How does a protein grip a surface where greasy side chains lie among charged and polar ones? It has to cover the hydrophobic groups while giving polar groups partners to replace the water they lose. This site on the clostridial [ribosomal protein bS18]-alanine N-acetyltransferase poses that problem to a nanobody.

Target sequence: MSLEIYPMELSDFQKIEPILYEKFDDFWTPNIFKGELENQNSYYFVAKNDDFIVGFAGISLCFDEATVTNIVIHKENRNLGIGSQLLEKLIQIAKQKNCTSITLEVNEKNIAAIQLYKKFHFETVGLRKQYYNHTDNAIIMTKILPKQ

Starting nanobody: EVQLVESGGGLVQAGDSLRLSCTASGRTSGIYFAAWFRQAPGKEREFVSVINWSGGTTDYADSVRGRFSISADSAKNTVYLQMNSLKPEDTAVYYCAVTESHGIRALDRPRGYQHWGQGTQVTVSS

Predicted starting complex, target first:
Amino acid sequence: MSLEIYPMELSDFQKIEPILYEKFDDFWTPNIFKGELENQNSYYFVAKNDDFIVGFAGISLCFDEATVTNIVIHKENRNLGIGSQLLEKLIQIAKQKNCTSITLEVNEKNIAAIQLYKKFHFETVGLRKQYYNHTDNAIIMTKILPKQ
Amino acid sequence: EVQLVESGGGLVQAGDSLRLSCTASGRTSGIYFAAWFRQAPGKEREFVSVINWSGGTTDYADSVRGRFSISADSAKNTVYLQMNSLKPEDTAVYYCAVTESHGIRALDRPRGYQHWGQGTQVTVSS
């Protein structure tokens, strides 16, 4: 397996757009995502195994705070460490941009993702009641980034 | 908590224009996306348009693309829907909705939004 992480380009999105609903549990508005790829305060990355896109992730910056917008793994490629490698890349970019923190939201029932984030030293800092399907809470987790 | 109030609905004739407003109050600093949905009698609530609150990126349902325009004034905590070339099939209750989630998912579905207005009636006669 030759996993490589690249900055995401519009051509990468065009390759996965036809299969977003089937293979990535896509819940997106494709035109909004295309606009976010052009946003100067957003950084997106794609994980490829050879020419096959197996995941992507992004962050949005506001002042010195980074927020993870997405970490999405192809359904057939989950539990292969792709999420960890994408998360490492997002943390590296946040550090390079002199962010002091990186924050994400996760469904309280997604135990595997929460444990991954804890391994990367994200800590729970809040809760949003009933954000997922009006039943599940969103856990807000933040990692403090030391000065470079 | 975020509260939303729509205004600007009314009765108009086909071909007319109408501008809807939605003003947010409360904890508005976290709003990331704002959207308009509509619901005709006997139908499910359907997507009309979405905007990134600060960046201005927009999307539209195909049925309104080219006729409707969404905009936002974050300083006034207000999102607008300019509706041009109105047709009888545009008759519906129009709802404004916002989400604080930075995840770009379900933005064309009601489940992607946690805060909703009461709705404003738009009626387009022949």

All structures here are modelled, and all effects on binding are computed from them, not measured. Numbering is sequential along each chain. Mutations are always in the binder, and each mutant is compared with the reference, the best design so far.

## Mutant 1

What do Asn52Arg in the CDR2 loop and Arg105Ala, Leu107Phe and Arg111Tyr in CDR3 do?

Prediction: They are expected to hurt. Asn52 originally hydrogen-bonds to target Glu36, while the other three only graze the target. The mutant cannot be placed reliably, so the cause is unclear.

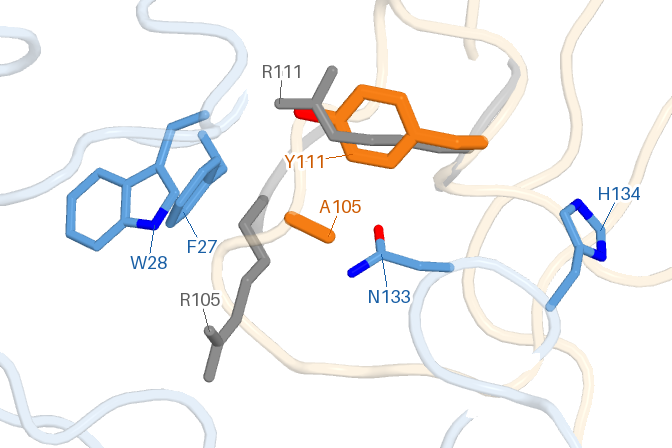
Arg105Ala and Arg111Tyr laid onto the reference pose, with old side chains gray, new ones orange, and target Phe27, Trp28, Asn133 and His134 blue. The close-ups each come from a single predicted structure, whose polar contacts are dashed; a bond that most other predictions lack is treated as absent in the text.

## Mutant 2

What about enlarging two CDR2 residues with Asn52Tyr and Gly55Arg?

Prediction: Predicted affinity rises sharply. Tyr52 trades a hydrogen bond for packing against target Trp28, Ile32 and Glu36. Where glycine makes no lasting contact, Arg55 forms a salt bridge with the target's helical Glu36, rests against its Asn39 and hydrogen-bonds to its Ser42 and Ser60. Both the ring and the charge plausibly contribute. This becomes the reference.

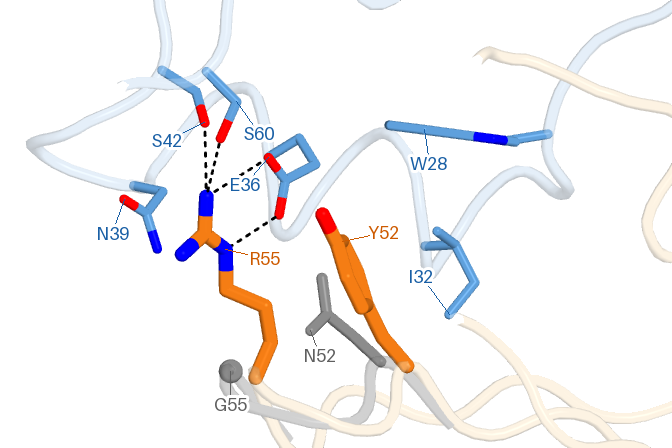
Gly55Arg and Asn52Tyr with target Trp28, Ile32, Glu36, Asn39, Ser42 and Ser60.

## Mutant 3

How does the binder take Phe33Ile in CDR1 with Asp59Gly in CDR2?

Prediction: The pair is predicted to be very harmful. Phe33 lies against target Trp28 and Ile32, and Asp59 hydrogen-bonds to target Thr29 and Asn31. Removing the ring and carboxylate probably sacrifices these contacts, though no trustworthy pose confirms it.

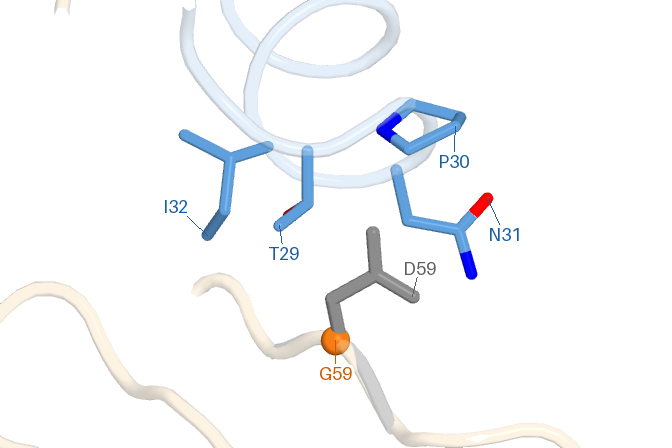
Asp59Gly laid onto the reference pose, with target Thr29, Pro30, Asn31 and Ile32.

## Mutant 4

Do Tyr52Phe, Arg55His and Ile104Leu make a difference?

Prediction: Predicted affinity is lower. Phe52 keeps tyrosine's packing partners, and Leu104 in CDR3 touches more of the target than isoleucine does. His55 hydrogen-bonds to target Glu36 and Asn39 but loses the salt bridge and serine bonds, making this shorter, mostly neutral side chain the likeliest cause.

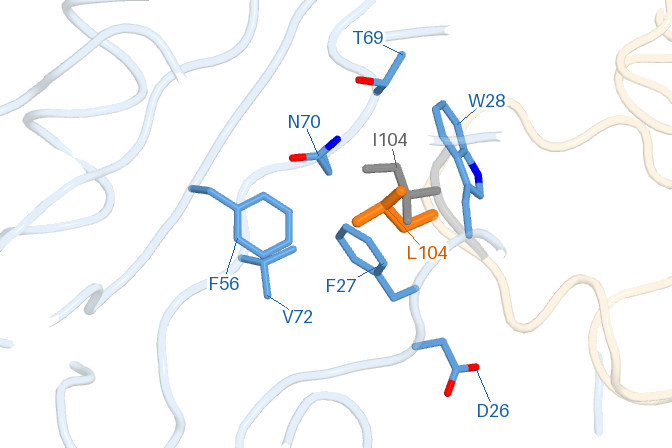
Ile104Leu with target Phe27, Trp28, Phe56, Thr69, Asn70 and Val72.

## Mutant 5

What follows from reworking CDR3 with His102Tyr, Arg105Gly, Ala106Arg and Arg111Glu?

Prediction: The set is predicted to boost binding. Tyr102 keeps target Thr67, leaves its Glu105 and gains its Trp28 and Thr69. Arg106 reaches target Tyr21 as well as Asp26. Gly105 loses a backbone bond, and Glu111 swaps a salt bridge to target Asp26 for contact with target Thr135. The added packing may outweigh these losses, and all four carry forward.

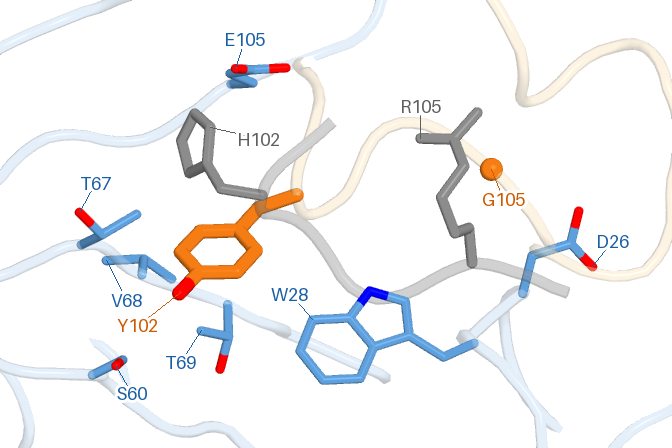
His102Tyr and Arg105Gly with target Asp26, Trp28, Thr67, Thr69 and Glu105.

## Mutant 6

What if Ile104Val and Arg106Gly trim two CDR3 side chains?

Prediction: Predicted affinity falls. Val104 shifts from target Gln130 and Ala138 to Tyr132, while Gly106 gives up arginine's packing against target Tyr21 and Asp26. Either change could be responsible.

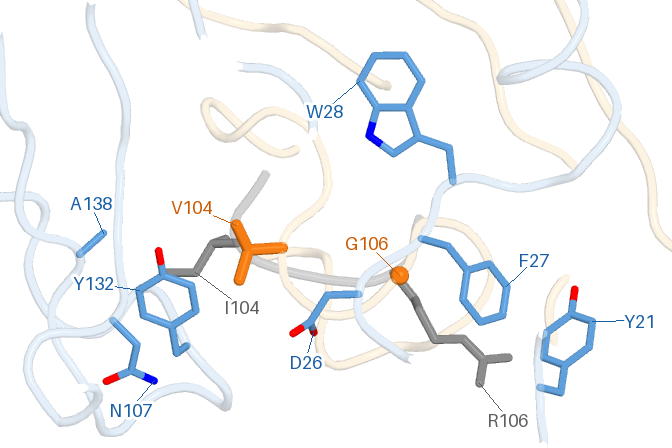
Ile104Val and Arg106Gly with target Tyr21, Asp26, Tyr132 and Ala138.

## Mutant 7

And if CDR2 receives Tyr52Leu and Arg55Gly?

Prediction: This is expected to hurt badly. Leu52 merely brushes target Glu36 and no longer covers its Trp28 and Ile32, while Gly55 loses all of arginine's contacts. The loop appears to lose much of its hold on the helix.

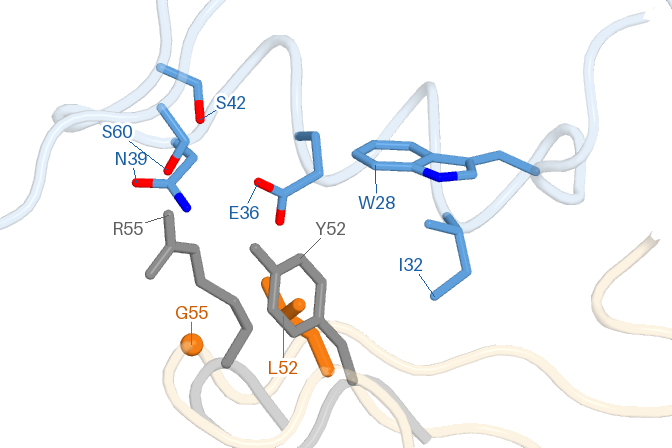
Arg55Gly and Tyr52Leu with target Trp28, Ile32, Glu36, Asn39 and Ser60.

## Mutant 8

Where do Trp53Leu, Ser101Leu and Gly103Lys lead?

Prediction: They are expected to help. Position 53 in CDR2 makes no lasting contact either way. In CDR3, Leu101 replaces a hydrogen bond to target Glu105 with packing against target Glu105, Tyr131, Tyr132 and Ala138, a patch that plausibly suits a hydrophobic side chain. Lys103 adds backbone hydrogen bonds to target Glu105 and Tyr132. All three join the reference.

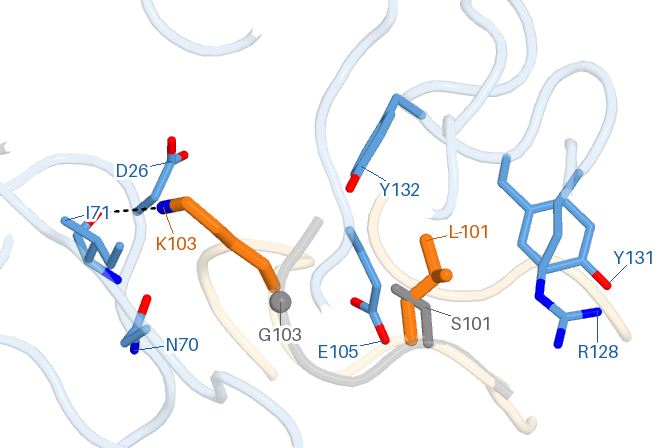
Gly103Lys and Ser101Leu with target Asn70, Glu105, Tyr131 and Tyr132.

## Mutant 9

How do Val50Ile in CDR2 and Leu107Asp in CDR3 fare?

Prediction: Predicted affinity is far lower. Position 50 touches target Ile32 as before. Leu107 covers target Trp28 and Ile32, whereas Asp107 leaves that isoleucine and hydrogen-bonds to target Thr29. The new bonds probably cannot repay the cost of putting a charge on a hydrophobic patch.

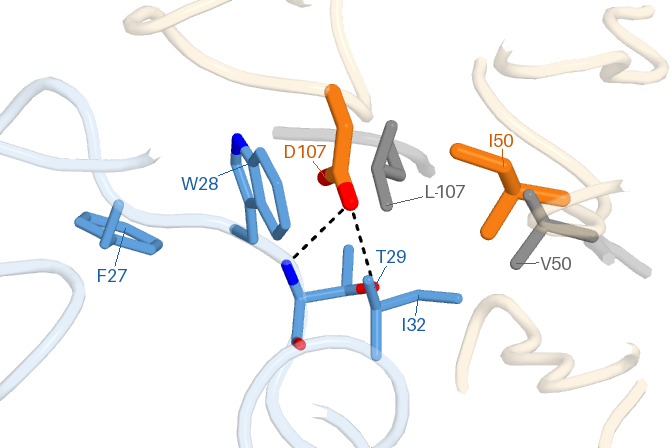
Leu107Asp and Val50Ile with target Phe27, Trp28, Thr29 and Ile32.

## Mutant 10

What comes of Tyr102His, Lys103Thr and Arg106Gly?

Prediction: They are predicted to diminish binding. His102 retains tyrosine's partners, but Thr103 loses the backbone bond to target Tyr132, and Gly106 loses packing with target Tyr21 and a backbone bond to its Phe27. The contacts point toward the latter two mutations.

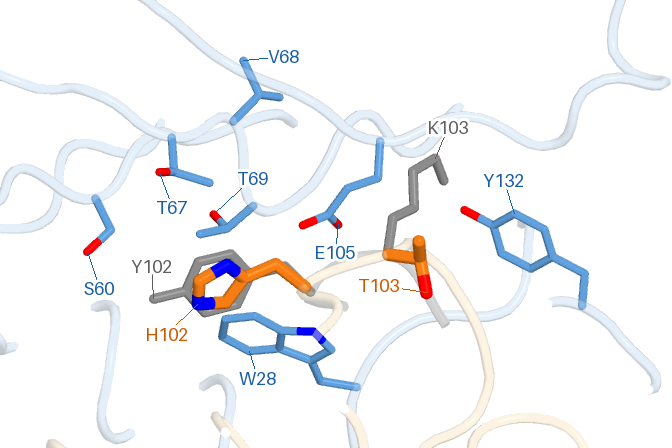
Tyr102His and Lys103Thr with target Trp28, Thr67, Thr69, Glu105 and Tyr132.

## Mutant 11

What should we expect from Phe33Tyr, Glu100Asp and Arg106Gly?

Prediction: Predicted affinity falls steeply. In the reference, these positions touch target Trp28, Tyr131 and Tyr21, respectively. Without a dependable model of the mutant complex, the contacts cannot tell us which change matters.

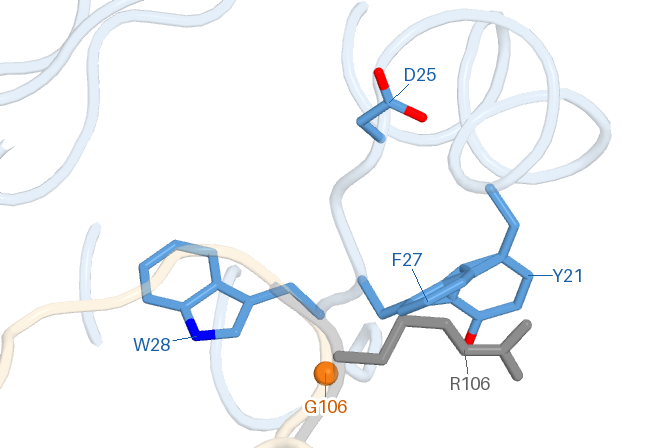
Arg106Gly with target Tyr21, Asp25, Phe27 and Trp28.

## Mutant 12

What happens when Tyr32Lys in CDR1 accompanies Ile104Val?

Prediction: The pair is predicted to be helpful. The binder's Tyr32 only skims target Thr67 and Glu105, and Ile104 skims target Tyr132. Neither replacement makes a lasting contact, so the contacts do not explain the gain. Both carry forward.

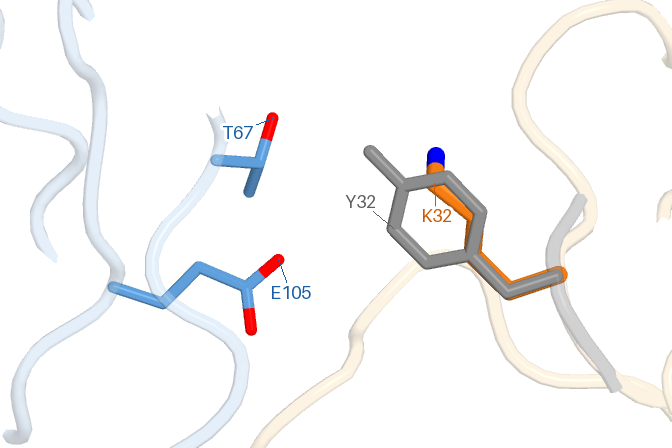
Tyr32Lys with target Thr67 and Glu105.

## Mutant 13

How about Thr58Asp, Leu101Asn, Asp108Thr and His115Met?

Prediction: They are predicted to diminish binding greatly. Of leucine's partners, Asn101 keeps only target Tyr131. Thr108 loosens contact with target Thr29, and Met115 loses a hydrogen bond to target Tyr131. New backbone bonds from Asp58 and Asn101 apparently fail to compensate.

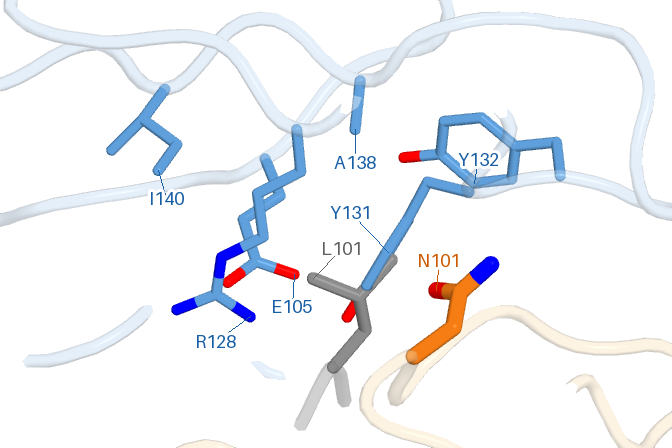
Leu101Asn with target Glu105, Tyr131, Tyr132 and Ala138.

## Mutant 14

What is the effect of Arg55Leu with Leu107Ile?

Prediction: Predicted affinity is much lower. Ile107 still covers target Trp28 and Ile32. Leu55 touches target Asn39 but cannot bond to its Glu36 or Ser60, and nearby Tyr52 in the binder loses packing too. Losing arginine seems the likelier cause.

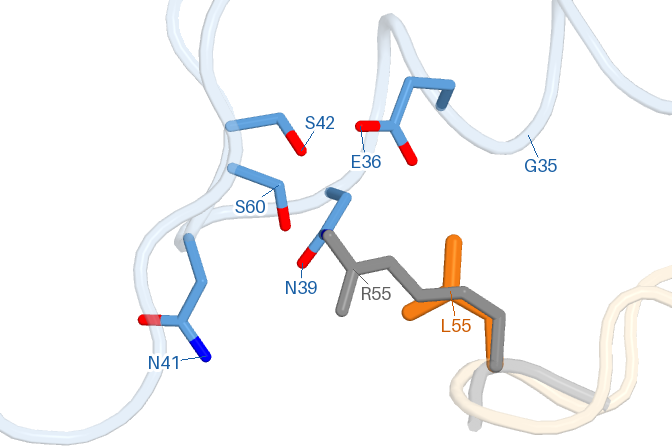
Arg55Leu with target Glu36, Asn39, Ser42 and Ser60.

## Mutant 15

Which way do Arg55His and Leu101Glu move things?

Prediction: They are expected to hurt severely. His55 offers target Glu36 a hydrogen bond in place of the salt bridge. Glu101 holds only target Tyr131, and the binder's Tyr102 and Lys103 lose backbone bonds to target Glu105, perhaps because the two glutamates repel.

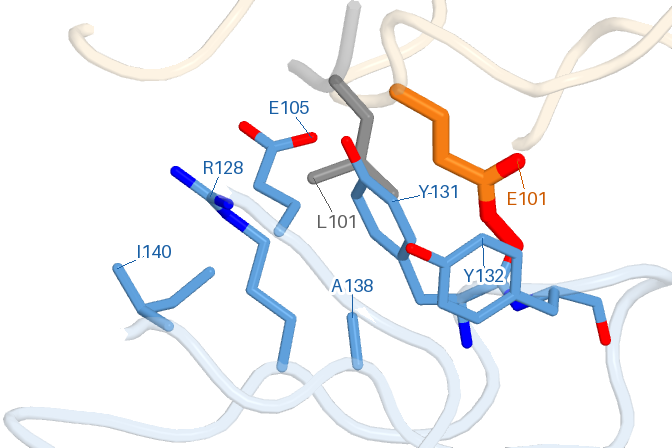
Leu101Glu with target Glu105, Arg128, Tyr131, Tyr132 and Ala138.

## Mutant 16

What do Arg27Pro, Tyr102Val, Arg106Leu and Leu107Phe do together?

Prediction: They are predicted to be very harmful. Pro27 in CDR1 removes a positive charge near target Arg128, which might be welcome alone. The others alter residues that cover target Trp28, Tyr21 and Ile32, but the mutant's placement is too uncertain to assign blame.

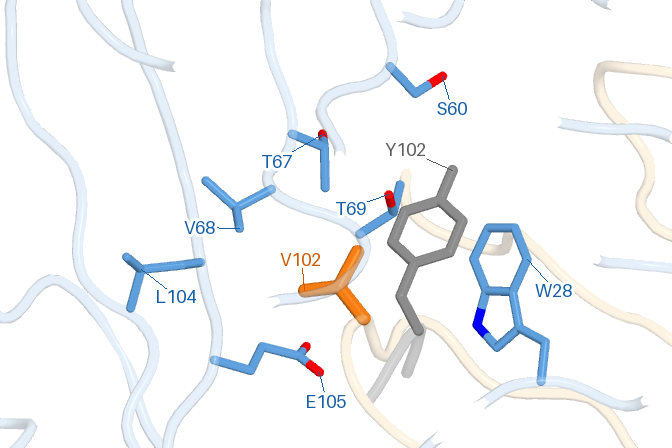
Tyr102Val with target Trp28, Thr67, Thr69 and Glu105.

## What the target wants

The best design is mutant 12, with predicted affinity far higher than at the start. It carries Tyr32Lys, Asn52Tyr, Trp53Leu, Gly55Arg, Ser101Leu, His102Tyr, Gly103Lys, Ile104Val, Arg105Gly, Ala106Arg and Arg111Glu.

Final sequence: EVQLVESGGGLVQAGDSLRLSCTASGRTSGIKFAAWFRQAPGKEREFVSVIYLSRGTTDYADSVRGRFSISADSAKNTVYLQMNSLKPEDTAVYYCAVTELYKVGRLDRPEGYQHWGQGTQVTVSS

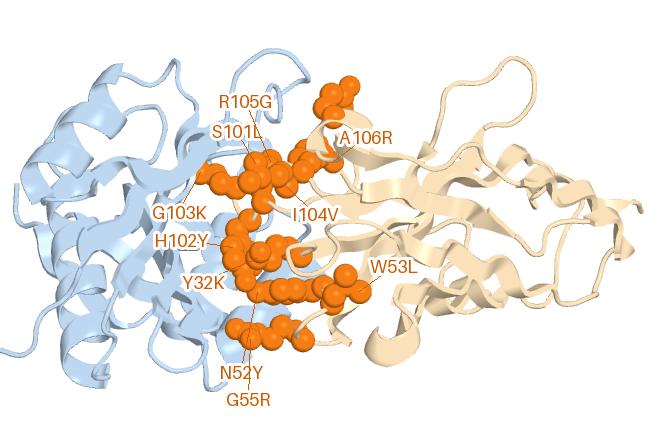
The final complex, with the target pale blue, the binder pale orange and side chains that differ from the start as orange spheres.

No mutation is tested alone, so each preference is an inference. The predictions favor covering the target's Trp28 and Ile32 patch with aromatic residues at binder positions 33, 52 and 102 and leucine at 107. Beside that patch, they favor a long, positive Arg55 reaching target Glu36 and Ser60, and Asp59 hydrogen-bonding to target Thr29 and Asn31. In CDR3, they favor hydrophobic Leu101 against target Tyr131, Tyr132 and Ala138, backbone bonds from Lys103, and Arg106 against target Tyr21 and Asp26.

They disfavor shorter or neutral residues at binder position 55, polar ones at 101, glycine at 106 and a negative charge at 107, where even mutants carrying isoleucine or phenylalanine fare worse. At this site, a new hydrogen bond appears to be poor compensation for lost hydrophobic packing.